# Mutating an antibody Fv against a DUF4258 domain-containing protein

The target is a DUF4258 domain-containing protein from Micrococcales.

Target sequence: MPIEWTTSAGKHKVPREDVLYAIANATGSEELQGHPGETTTVYVGHPHGQTDRYIEVIVAVRPPATLTIFHAMPLTDLYRHLI

Starting Fv, numbered sequentially along each chain: VH: QVQLQESGPGLVKPSETLSLTCTVSGGSISSGSYLWGWIRQPPGKGLEWIGSIRYTGYPYYNPSLKSRVTISVDTSKNQFSLKMNSMTAADTAVYYCARGNVVFGNYGGGQNSPLISYWGQGTLVTVSS VL: QSALTQPPSVSGAPGQRVAISCTGSSANIGADYIVHWYQQLPRTAPKLLIYGDDFRASGVPDRFSGSQSGTSASLVITGLQPEDEADYFCQSSEDGGTITVFGTGTKVTVL

Computed backbone of the complex, before any changes:
């Protein structure tokens, strides 16, 4: 499945490797209300295995099989409950 | 259709605490990822965001008001509340409760900026001796 | 100062084009936080008008449009109508969306 990356996903300079690591090793996730016809999920996790920092990553899955990462940044208080 | 209704006293004495409640109907505070917010408008003036809260009980405050504001949620009553300490005449305003979306992203490149999709009717709070 | 700057008033005759500017800082609009617009008719609560840069809320005519670039945003009303006489507020965000910032507001007068 191809992964699409928007410009907004890069605004906070989180390396794509770290984004993918946080999704794969998420400490928590939550479905959010996004655009109709998509499933939108926020993932919270470490950017790599050598840190206690957290990042938040938001992903939309759009039919038929498009995965779009449109948000990645250091963890905010909006999603702190997902640690 | 979601509706929001403010309730509380319309008159508060200086130095006392304002306490307002917003009752949500036509939807659940615990469903979806929404921000439940308080916004005020002094007569003839603009809008000032006071703060917001998620269903988890996690509040977000305007830094200029944070020291005297507490926002809370009661999901079992489908309500959220505002307390504001040490009221003065400068706090006289219409107070609105509101529902916002936690996430709003533009896939073309904009950063998340929660929007406010529903507003209560507002309640005037006057601070006077 | 957390407010976004708007002109206090703009005016136009019916059928004319008016534009409302909204100027922020590097912490909000200049950091590409998306701008929304609200219309407040006299003695009523504000309501969502334009969201996500240029999407219109339900029932908003296509003579309303928004745009954003740099540290500023703009709301444009073409074909100005008497019912457009209202206050208009822009709104953006800071700190990952945890802080909401409103504009100072603009009164639109239809001559």
């Amino acid at each position: 499945m191809p992964i699409e990356w928007t410009t907004s996903a890069g605004k906070h300079k989180v390396p794509r490797e770290d984004v993918l690591y946080a999704i794969a090793n998420a400490t928590g996730s939550e479905e959010l209300q996004g655009h109709p016809g998509e499933t939108t999920t926020v993932y919270v996790g470490h950017p790599h295995g050598q840190t206690d920092r957290y990042i938040e990553v938001i992903v939309a899955v759009r039919p038929p099989a498009t995965l779009t990462i449109f948000h990645a940044m250091p963890l905010t208080d909006l999603y702190r409950h997902l640690i | 259709q979601v509706q929001l209704q403010e309730s509380g006293p319309g008159l508060v004495k200086p130095s006392e605490t304002l306490s307002l409640t917003c009752t949500v109907s036509g939807g659940s505070i615990s469903s979806g990822s929404y921000l439940w917010g308080w916004i005020r408008q002094p007569p003839g003036k603009g809008l000032e965001w006071i703060g917001s809260i998620r269903y988890t009980g996690y509040p977000y405050y305007n830094p200029s008001l944070k020291s005297r504001v507490t926002i809370s949620v009661d999901t079992s009553k489908n309500q959220f509340s505002l307390k504001m300490n040490s009221m003065t005449a400068a706090d006289t305003a219409v107070y609105y409760c509101a529902r916002g979306n936690v996430v709003f992203g533009n896939y073309g490149g904009g950063q998340n900026s929660p929007l406010i999709s529903y507003w209560g009717q507002g309640t005037l709070v006057t601070v006077s001796s | 100062q957390s407010a976004l700057t708007q002109p206090p008033s703009v005016s136009g005759a019916p059928g004319q084009r008016v534009a409302i500017s909204c100027t922020g800082s590097s912490a909000n609009i200049g950091a590409d936080y998306i701008v929304h617009w609200y219309q407040q008719l006299p003695r009523t609560a504000p309501k969502l008008l334009i969201y996500g840069d240029d999407f219109r809320a339900s029932g908003v005519p296509d003579r309303f449009s928004g745009s954003q670039s740099g540290t500023s945003a703009s709301l444009v009303i073409t074909g100005l109508q008497p019912e457009d006489e209202a206050d208009y507020f822009c709104q953006s965000s800071e700190d990952g969306g945890t802080i909401t910032v409103f504009g100072t507001g603009t009164k639109v007068t239809v001559l």

Every structure and outcome here is a computed prediction, plausible but not verified by measurement.

## 1. Heavy-chain R54W

My read on heavy-chain R54W is a probable loss in predicted affinity. The arginine, in CDR-H2, forms a salt bridge with target E30 and a hydrogen bond to the backbone of target L78. Tryptophan is neutral and rigid, so losing those polar links is a reasonable explanation, although the variant cannot be placed reliably enough to show new contacts. R54 stays.

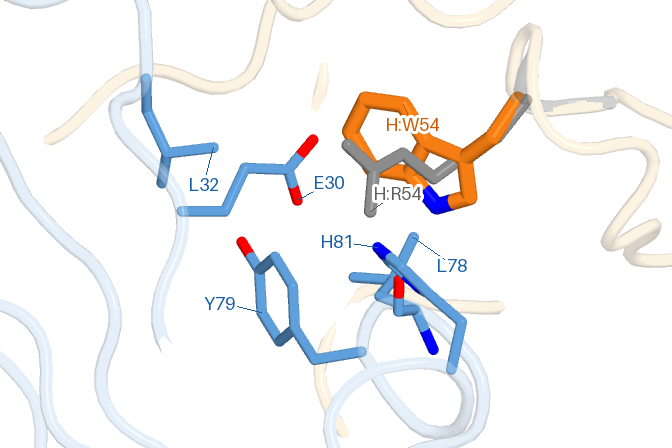
Heavy-chain R54W laid onto the earlier pose, with the old side chain gray, the new one orange, and target E30, L32, L78, Y79 and H81 blue. These views use one predicted model apiece and draw its polar contacts as dashes; the description keeps to bonds found in a majority of the models.

## 2. Heavy-chain T56S

Variant T56S, on the heavy chain, gives a predicted affinity loss. This CDR-H2 threonine rests against target H81, a helix residue. Serine keeps the hydroxyl but lacks the methyl group, which suggests that threonine's branched shape matters to the fit. The variant's binding geometry is too uncertain to confirm this, and T56 is kept.

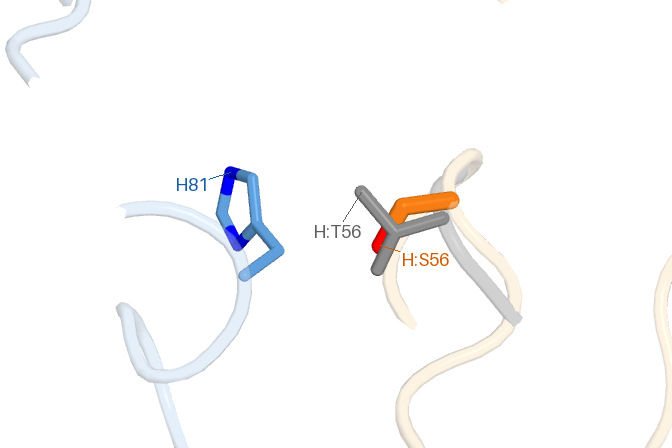
Heavy-chain T56S laid onto the earlier pose, beside target H81.

## 3. Heavy-chain N112L

The heavy-chain N112L variant is predicted to bind about as tightly as the best design so far. In CDR-H3, asparagine only grazes target H71, whereas leucine settles against both H71 and L78. Heavy-chain F104 also gains contact with target L32 and I58.

However, heavy-chain Y34 loses its hydrogen bond and packing with target Q33, and heavy-chain S33 shifts from target L32 to E30. The gains and losses may cancel. The mutation is not carried forward.

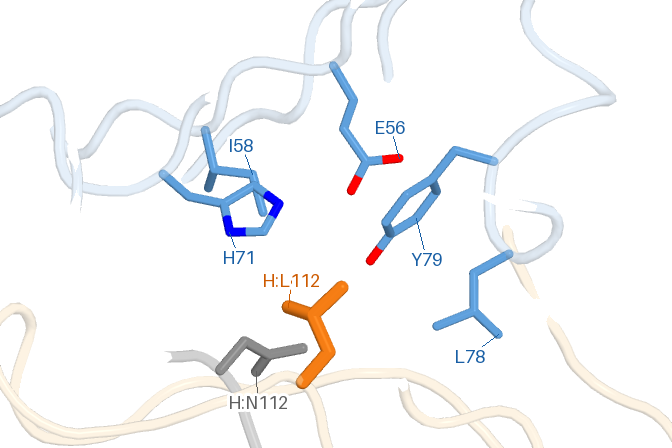
Heavy-chain N112L with target E56, I58, H71, L78 and Y79.

## 4. Light-chain G96Y

I read light-chain G96Y as a large gain in predicted affinity. With no side chain, this CDR-L3 glycine only skims target M73, T76 and L78. Tyrosine lies against M73 and T76, and its broad ring probably covers nonpolar surface that glycine leaves open. Methionine is a particularly good partner for aromatic rings.

Elsewhere, heavy-chain R54 gains a hydrogen bond and packing with target H81, heavy-chain S33 moves from target L32 to E30, and heavy-chain Y34 lets go of target Q33. This variant becomes the best design so far.

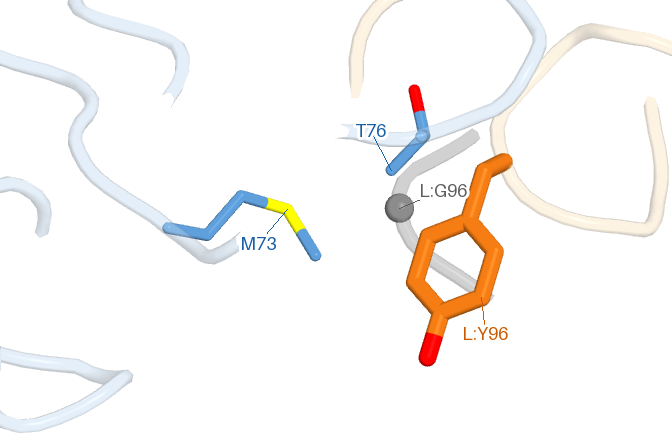
Light-chain G96Y with target M73 and T76.

## 5. Heavy-chain V102D

Variant V102D, on the heavy chain, brings a large predicted affinity loss. In the best design so far, this CDR-H3 valine sits against target L78, pairing two hydrophobic side chains. With aspartate, no dependable binding arrangement emerges. A likely cause is the cost of stripping water from a carboxylate beside a leucine, which offers its charge nothing in return. V102 stays.

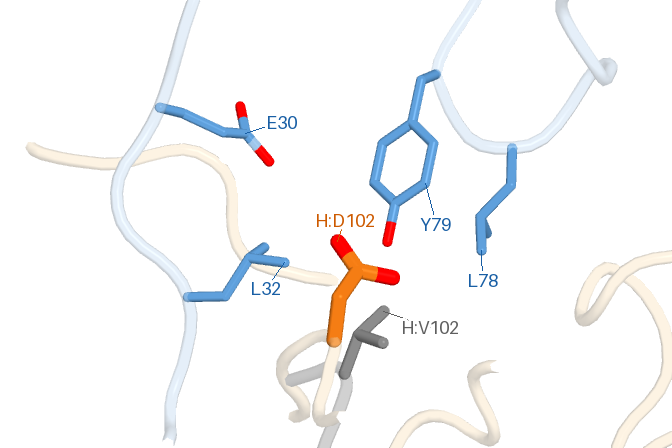
Heavy-chain V102D with target E30, L32, L78 and Y79.

## 6. Heavy-chain R54V

The heavy-chain R54V variant is expected to bind far less tightly than the best design so far. Here arginine hydrogen-bonds to the backbone of target L78 and to target H81, and also lies against that histidine. Valine is short and its side chain cannot hydrogen-bond, and the variant's placement is unresolved. Since both a large and a small replacement fare worse, the position seems to need arginine's combination of reach and polarity. R54 is retained.

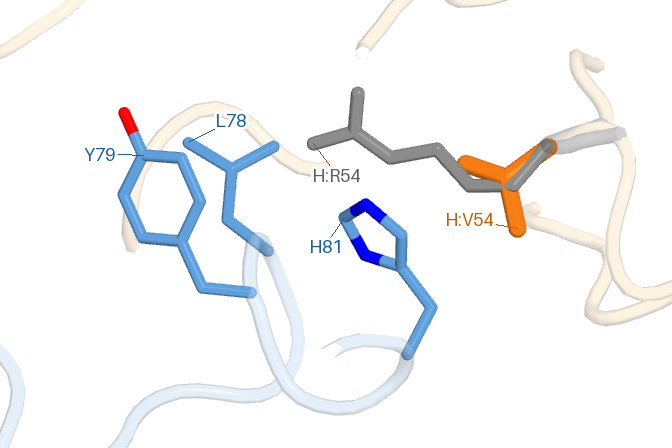
Heavy-chain R54V laid onto the earlier pose, with target L78, Y79 and H81.

## 7. Heavy-chain Y60S

My read on heavy-chain Y60S is a steep drop in predicted affinity. This CDR-H2 tyrosine does two jobs on a target loop, hydrogen-bonding to the backbone of D77 and L78 while pressing against both residues. The variant yields no trustworthy geometry, but serine's hydroxyl presumably falls short, and there is no ring to supply the packing. Y60 stays.

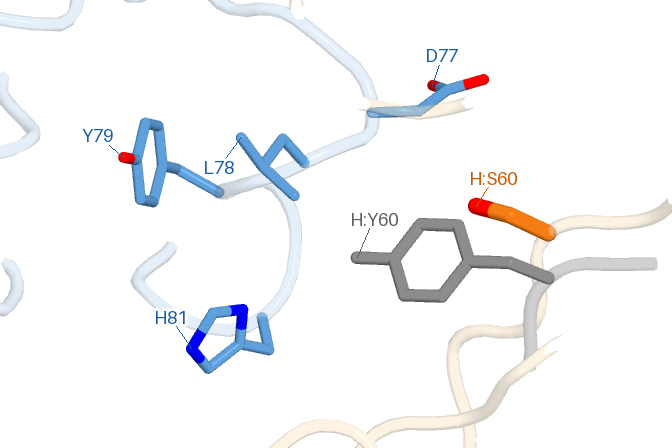
Heavy-chain Y60S with target D77, L78, Y79 and H81.

## 8. Light-chain Y51W

Variant Y51W, on the light chain, leaves predicted affinity about level. The framework tyrosine just brushes target Q33, and the larger tryptophan makes fuller contact with it. Covering more of a flexible, polar glutamine may simply be worth little. The mutation is set aside.

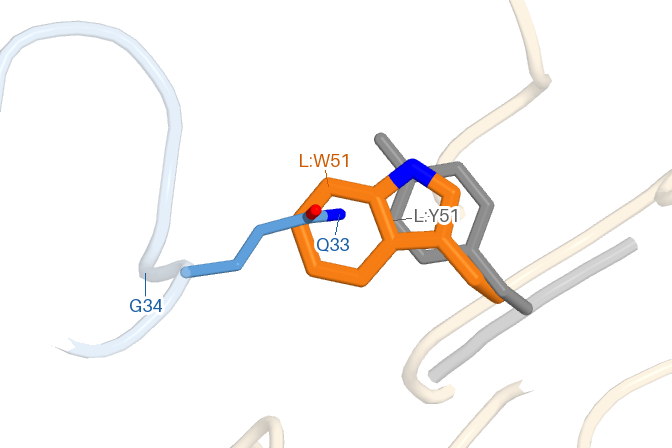
Light-chain Y51W with target Q33 and G34.

## 9. Heavy-chain Y55E

The heavy-chain Y55E variant is modelled as binding about as tightly as the best design so far. This CDR-H2 tyrosine has no consistent contact with the target, and glutamate scarcely reaches target H81. Light-chain F55 picks up contact with target P36, without evident benefit. Tolerance of such a different side chain suggests that heavy-chain position 55 is peripheral, despite its sensitive neighbours. Y55 remains.

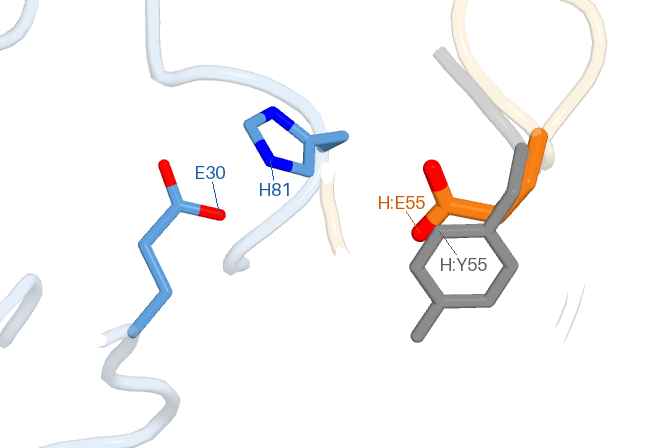
Heavy-chain Y55E with target E30 and H81.

## 10. Light-chain G97A

For light-chain G97A, I read probably no real difference in predicted affinity. Glycine and alanine both make only glancing contact with target L78. The added methyl in CDR-L3 appears to fit without covering useful surface, and it is not adopted.

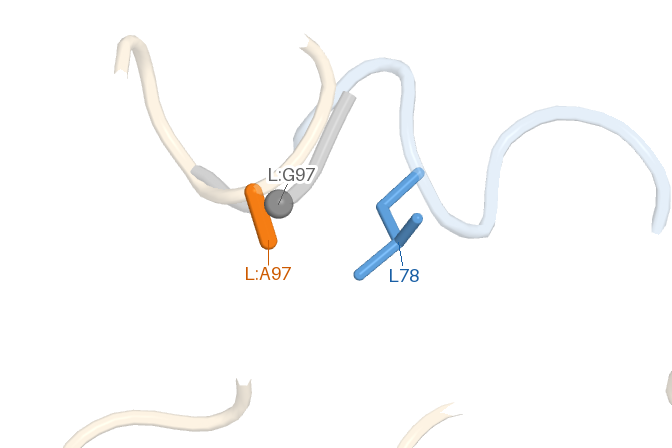
Light-chain G97A beside target L78.

## 11. Light-chain T98S

Variant T98S, on the light chain, comes out near parity in predicted affinity. The CDR-L3 threonine leans on target D77 and L78, and serine keeps only a light touch on them. Meanwhile, heavy-chain Y58 gains a hydrogen bond to target D77, which may offset the lost packing. T98 stays.

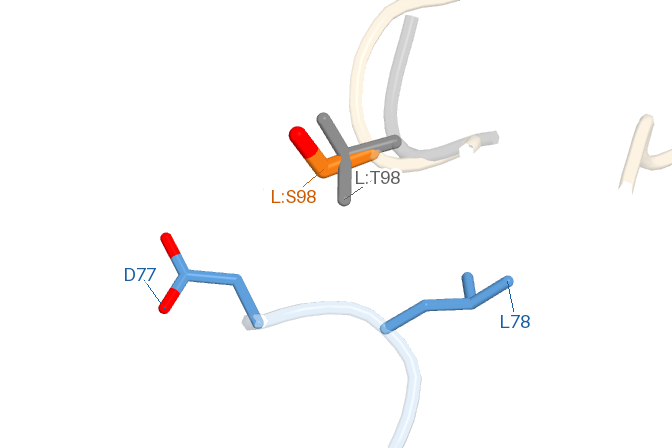
Light-chain T98S with target D77 and L78.

## 12. Heavy-chain T56Y

The heavy-chain T56Y variant is predicted to bind far less tightly than the best design so far. Locally it looks attractive: tyrosine keeps threonine's contact with target H81 and adds a hydrogen bond to it. Heavy-chain L35 and Y58 also gain contact with target L78 and D77, respectively.

Yet heavy-chain R54 no longer lies against target H81, and light-chain T98 loses its packing with target D77 and L78. The bulky ring may disturb the surrounding fit at a cost that a new hydrogen bond cannot repay. T56 is kept.

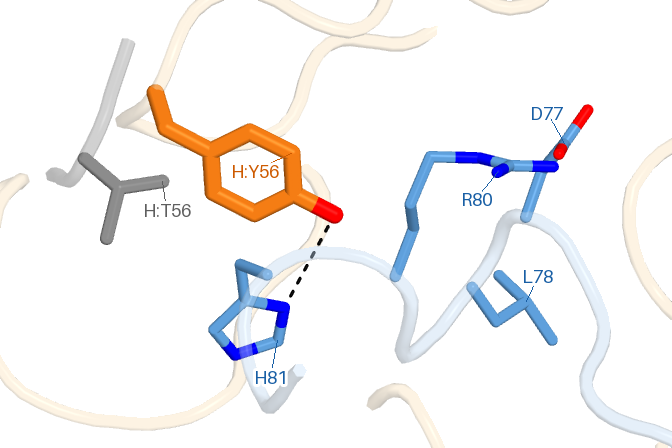
Heavy-chain T56Y with target D77, L78, R80 and H81.

## 13. Heavy-chain S33N

My read on heavy-chain S33N is a large loss in predicted affinity. Both residues sit against target E30 from CDR-H1. Further away, heavy-chain V103 loses contact with target Q33, as does light-chain T98 with target D77 and L78, while heavy-chain L35 gains target L78 and heavy-chain V102 gains target L32. The larger asparagine might shift how the Fv sits, but these contacts do not clearly explain so large a drop. S33 stays.

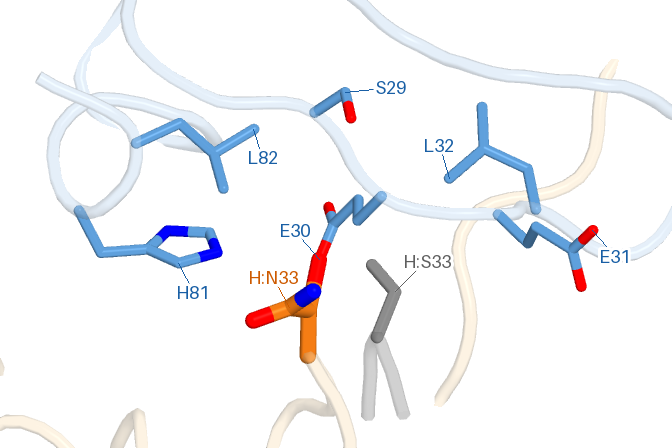
Heavy-chain S33N with target S29, E30, E31, L32, H81 and L82.

## 14. Heavy-chain T56K

Variant T56K, on the heavy chain, gives a predicted affinity loss. Threonine's close contact with target H81 dwindles to a marginal one with the long, flexible lysine. Serine, tyrosine and lysine all fare worse here, which points to a preference for a compact, branched side chain. T56 is again retained.

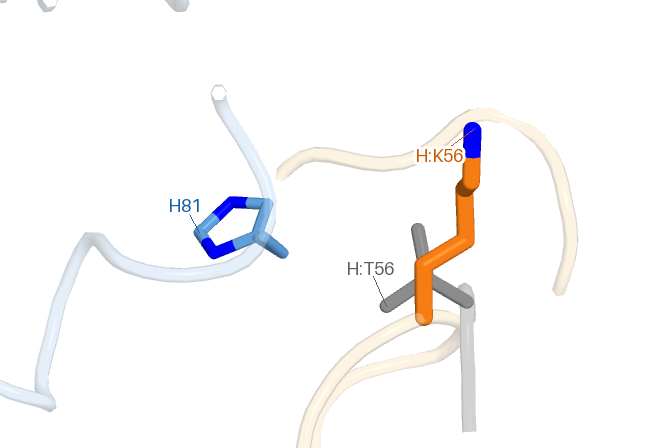
Heavy-chain T56K beside target H81.

## 15. Heavy-chain Y107R

The heavy-chain Y107R variant is expected to bind more tightly than the best design so far. The CDR-H3 tyrosine contacts target H35, E38, A60, T68 and F70, hydrogen-bonds to E38, and bonds through its backbone to target S8. Arginine exchanges all this for a salt bridge with target E38, matching that residue's negative charge.

Heavy-chain Y58 also gains a hydrogen bond and packing with target D77, and heavy-chain V102 forms a backbone-to-backbone hydrogen bond with target Q33, although heavy-chain G105 loses its backbone bond to target H35. The benefit could come from the charge pair, the wider adjustment or both. Y107R joins light-chain G96Y in the best design so far.

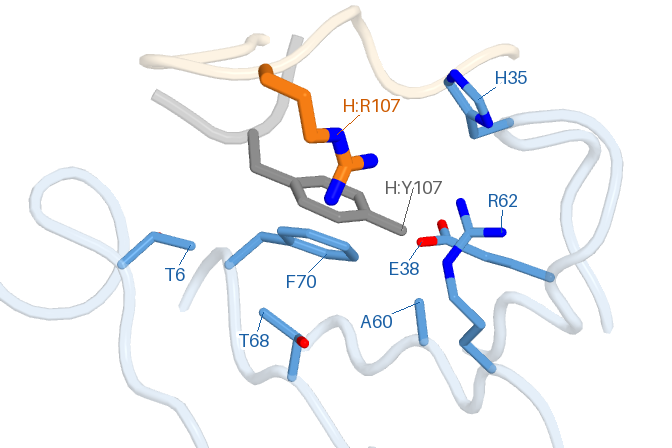
Heavy-chain Y107R with target T6, H35, E38, A60, R62, T68 and F70.

## 16. Heavy-chain V103F

I read heavy-chain V103F as a probable gain in predicted affinity. This CDR-H3 valine contacts target Q33, and phenylalanine extends across both Q33 and G34. Glycine leaves the target loop's backbone accessible, which plausibly suits a flat ring.

Heavy-chain N101 loses a hydrogen bond to target Q33, and heavy-chain R107 loses its salt bridge with target E38 and now rests against target H35. That salt bridge therefore seems dispensable in this design. V103F is carried forward.

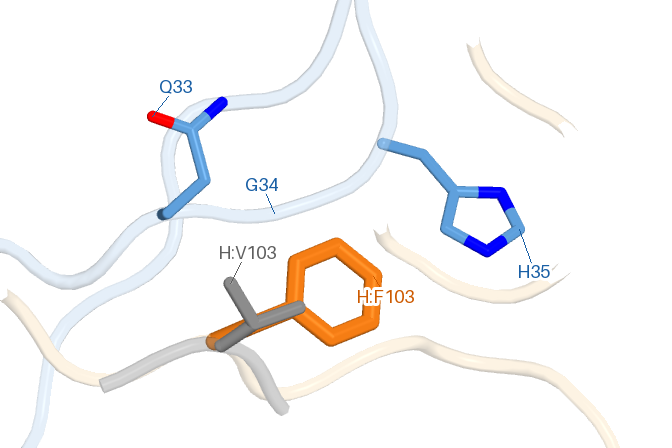
Heavy-chain V103F with target Q33, G34 and H35.

## The overall best design

The overall best design combines light-chain G96Y + heavy-chain Y107R + heavy-chain V103F. It is predicted to bind far more tightly than the starting Fv, and its interface is modelled with confidence.

Final sequence: VH: QVQLQESGPGLVKPSETLSLTCTVSGGSISSGSYLWGWIRQPPGKGLEWIGSIRYTGYPYYNPSLKSRVTISVDTSKNQFSLKMNSMTAADTAVYYCARGNVFFGNRGGGQNSPLISYWGQGTLVTVSS VL: QSALTQPPSVSGAPGQRVAISCTGSSANIGADYIVHWYQQLPRTAPKLLIYGDDFRASGVPDRFSGSQSGTSASLVITGLQPEDEADYFCQSSEDYGTITVFGTGTKVTVL

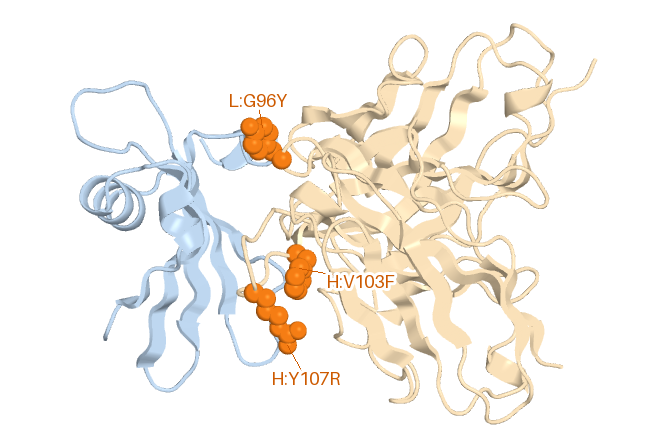
The whole final complex, with the target pale blue, the binder pale orange and the side chains that differ from the start as orange spheres.

## What this target wants from a binder

The predictions favor preserving CDR-H2's hold on the target stretch from D77 to H81. On the heavy chain, that means a long, positive hydrogen-bond donor at R54, which also pairs with target E30, a compact threonine at position 56 against target H81, and the ring and hydroxyl of Y60 against target D77 and L78. They also favor small S33 beside target E30 and hydrophobic V102 against target L78, both on the heavy chain.

Predicted affinity rises with aromatic rings at light-chain position 96, over target M73 and T76, and at heavy-chain position 103, over target Q33 and G34. Arginine is preferred to tyrosine at heavy-chain position 107, although its partner depends on the surrounding sequence.

The mutations tried at heavy-chain positions 55 and 112 and light-chain positions 51, 97 and 98 make little difference, even where they add contact. The changes the predictions disfavor all lie on the heavy chain: a hydrophobic replacement for R54, a smaller or larger residue at T56, removal of the Y60 ring, an amide at S33, and a negative charge at V102.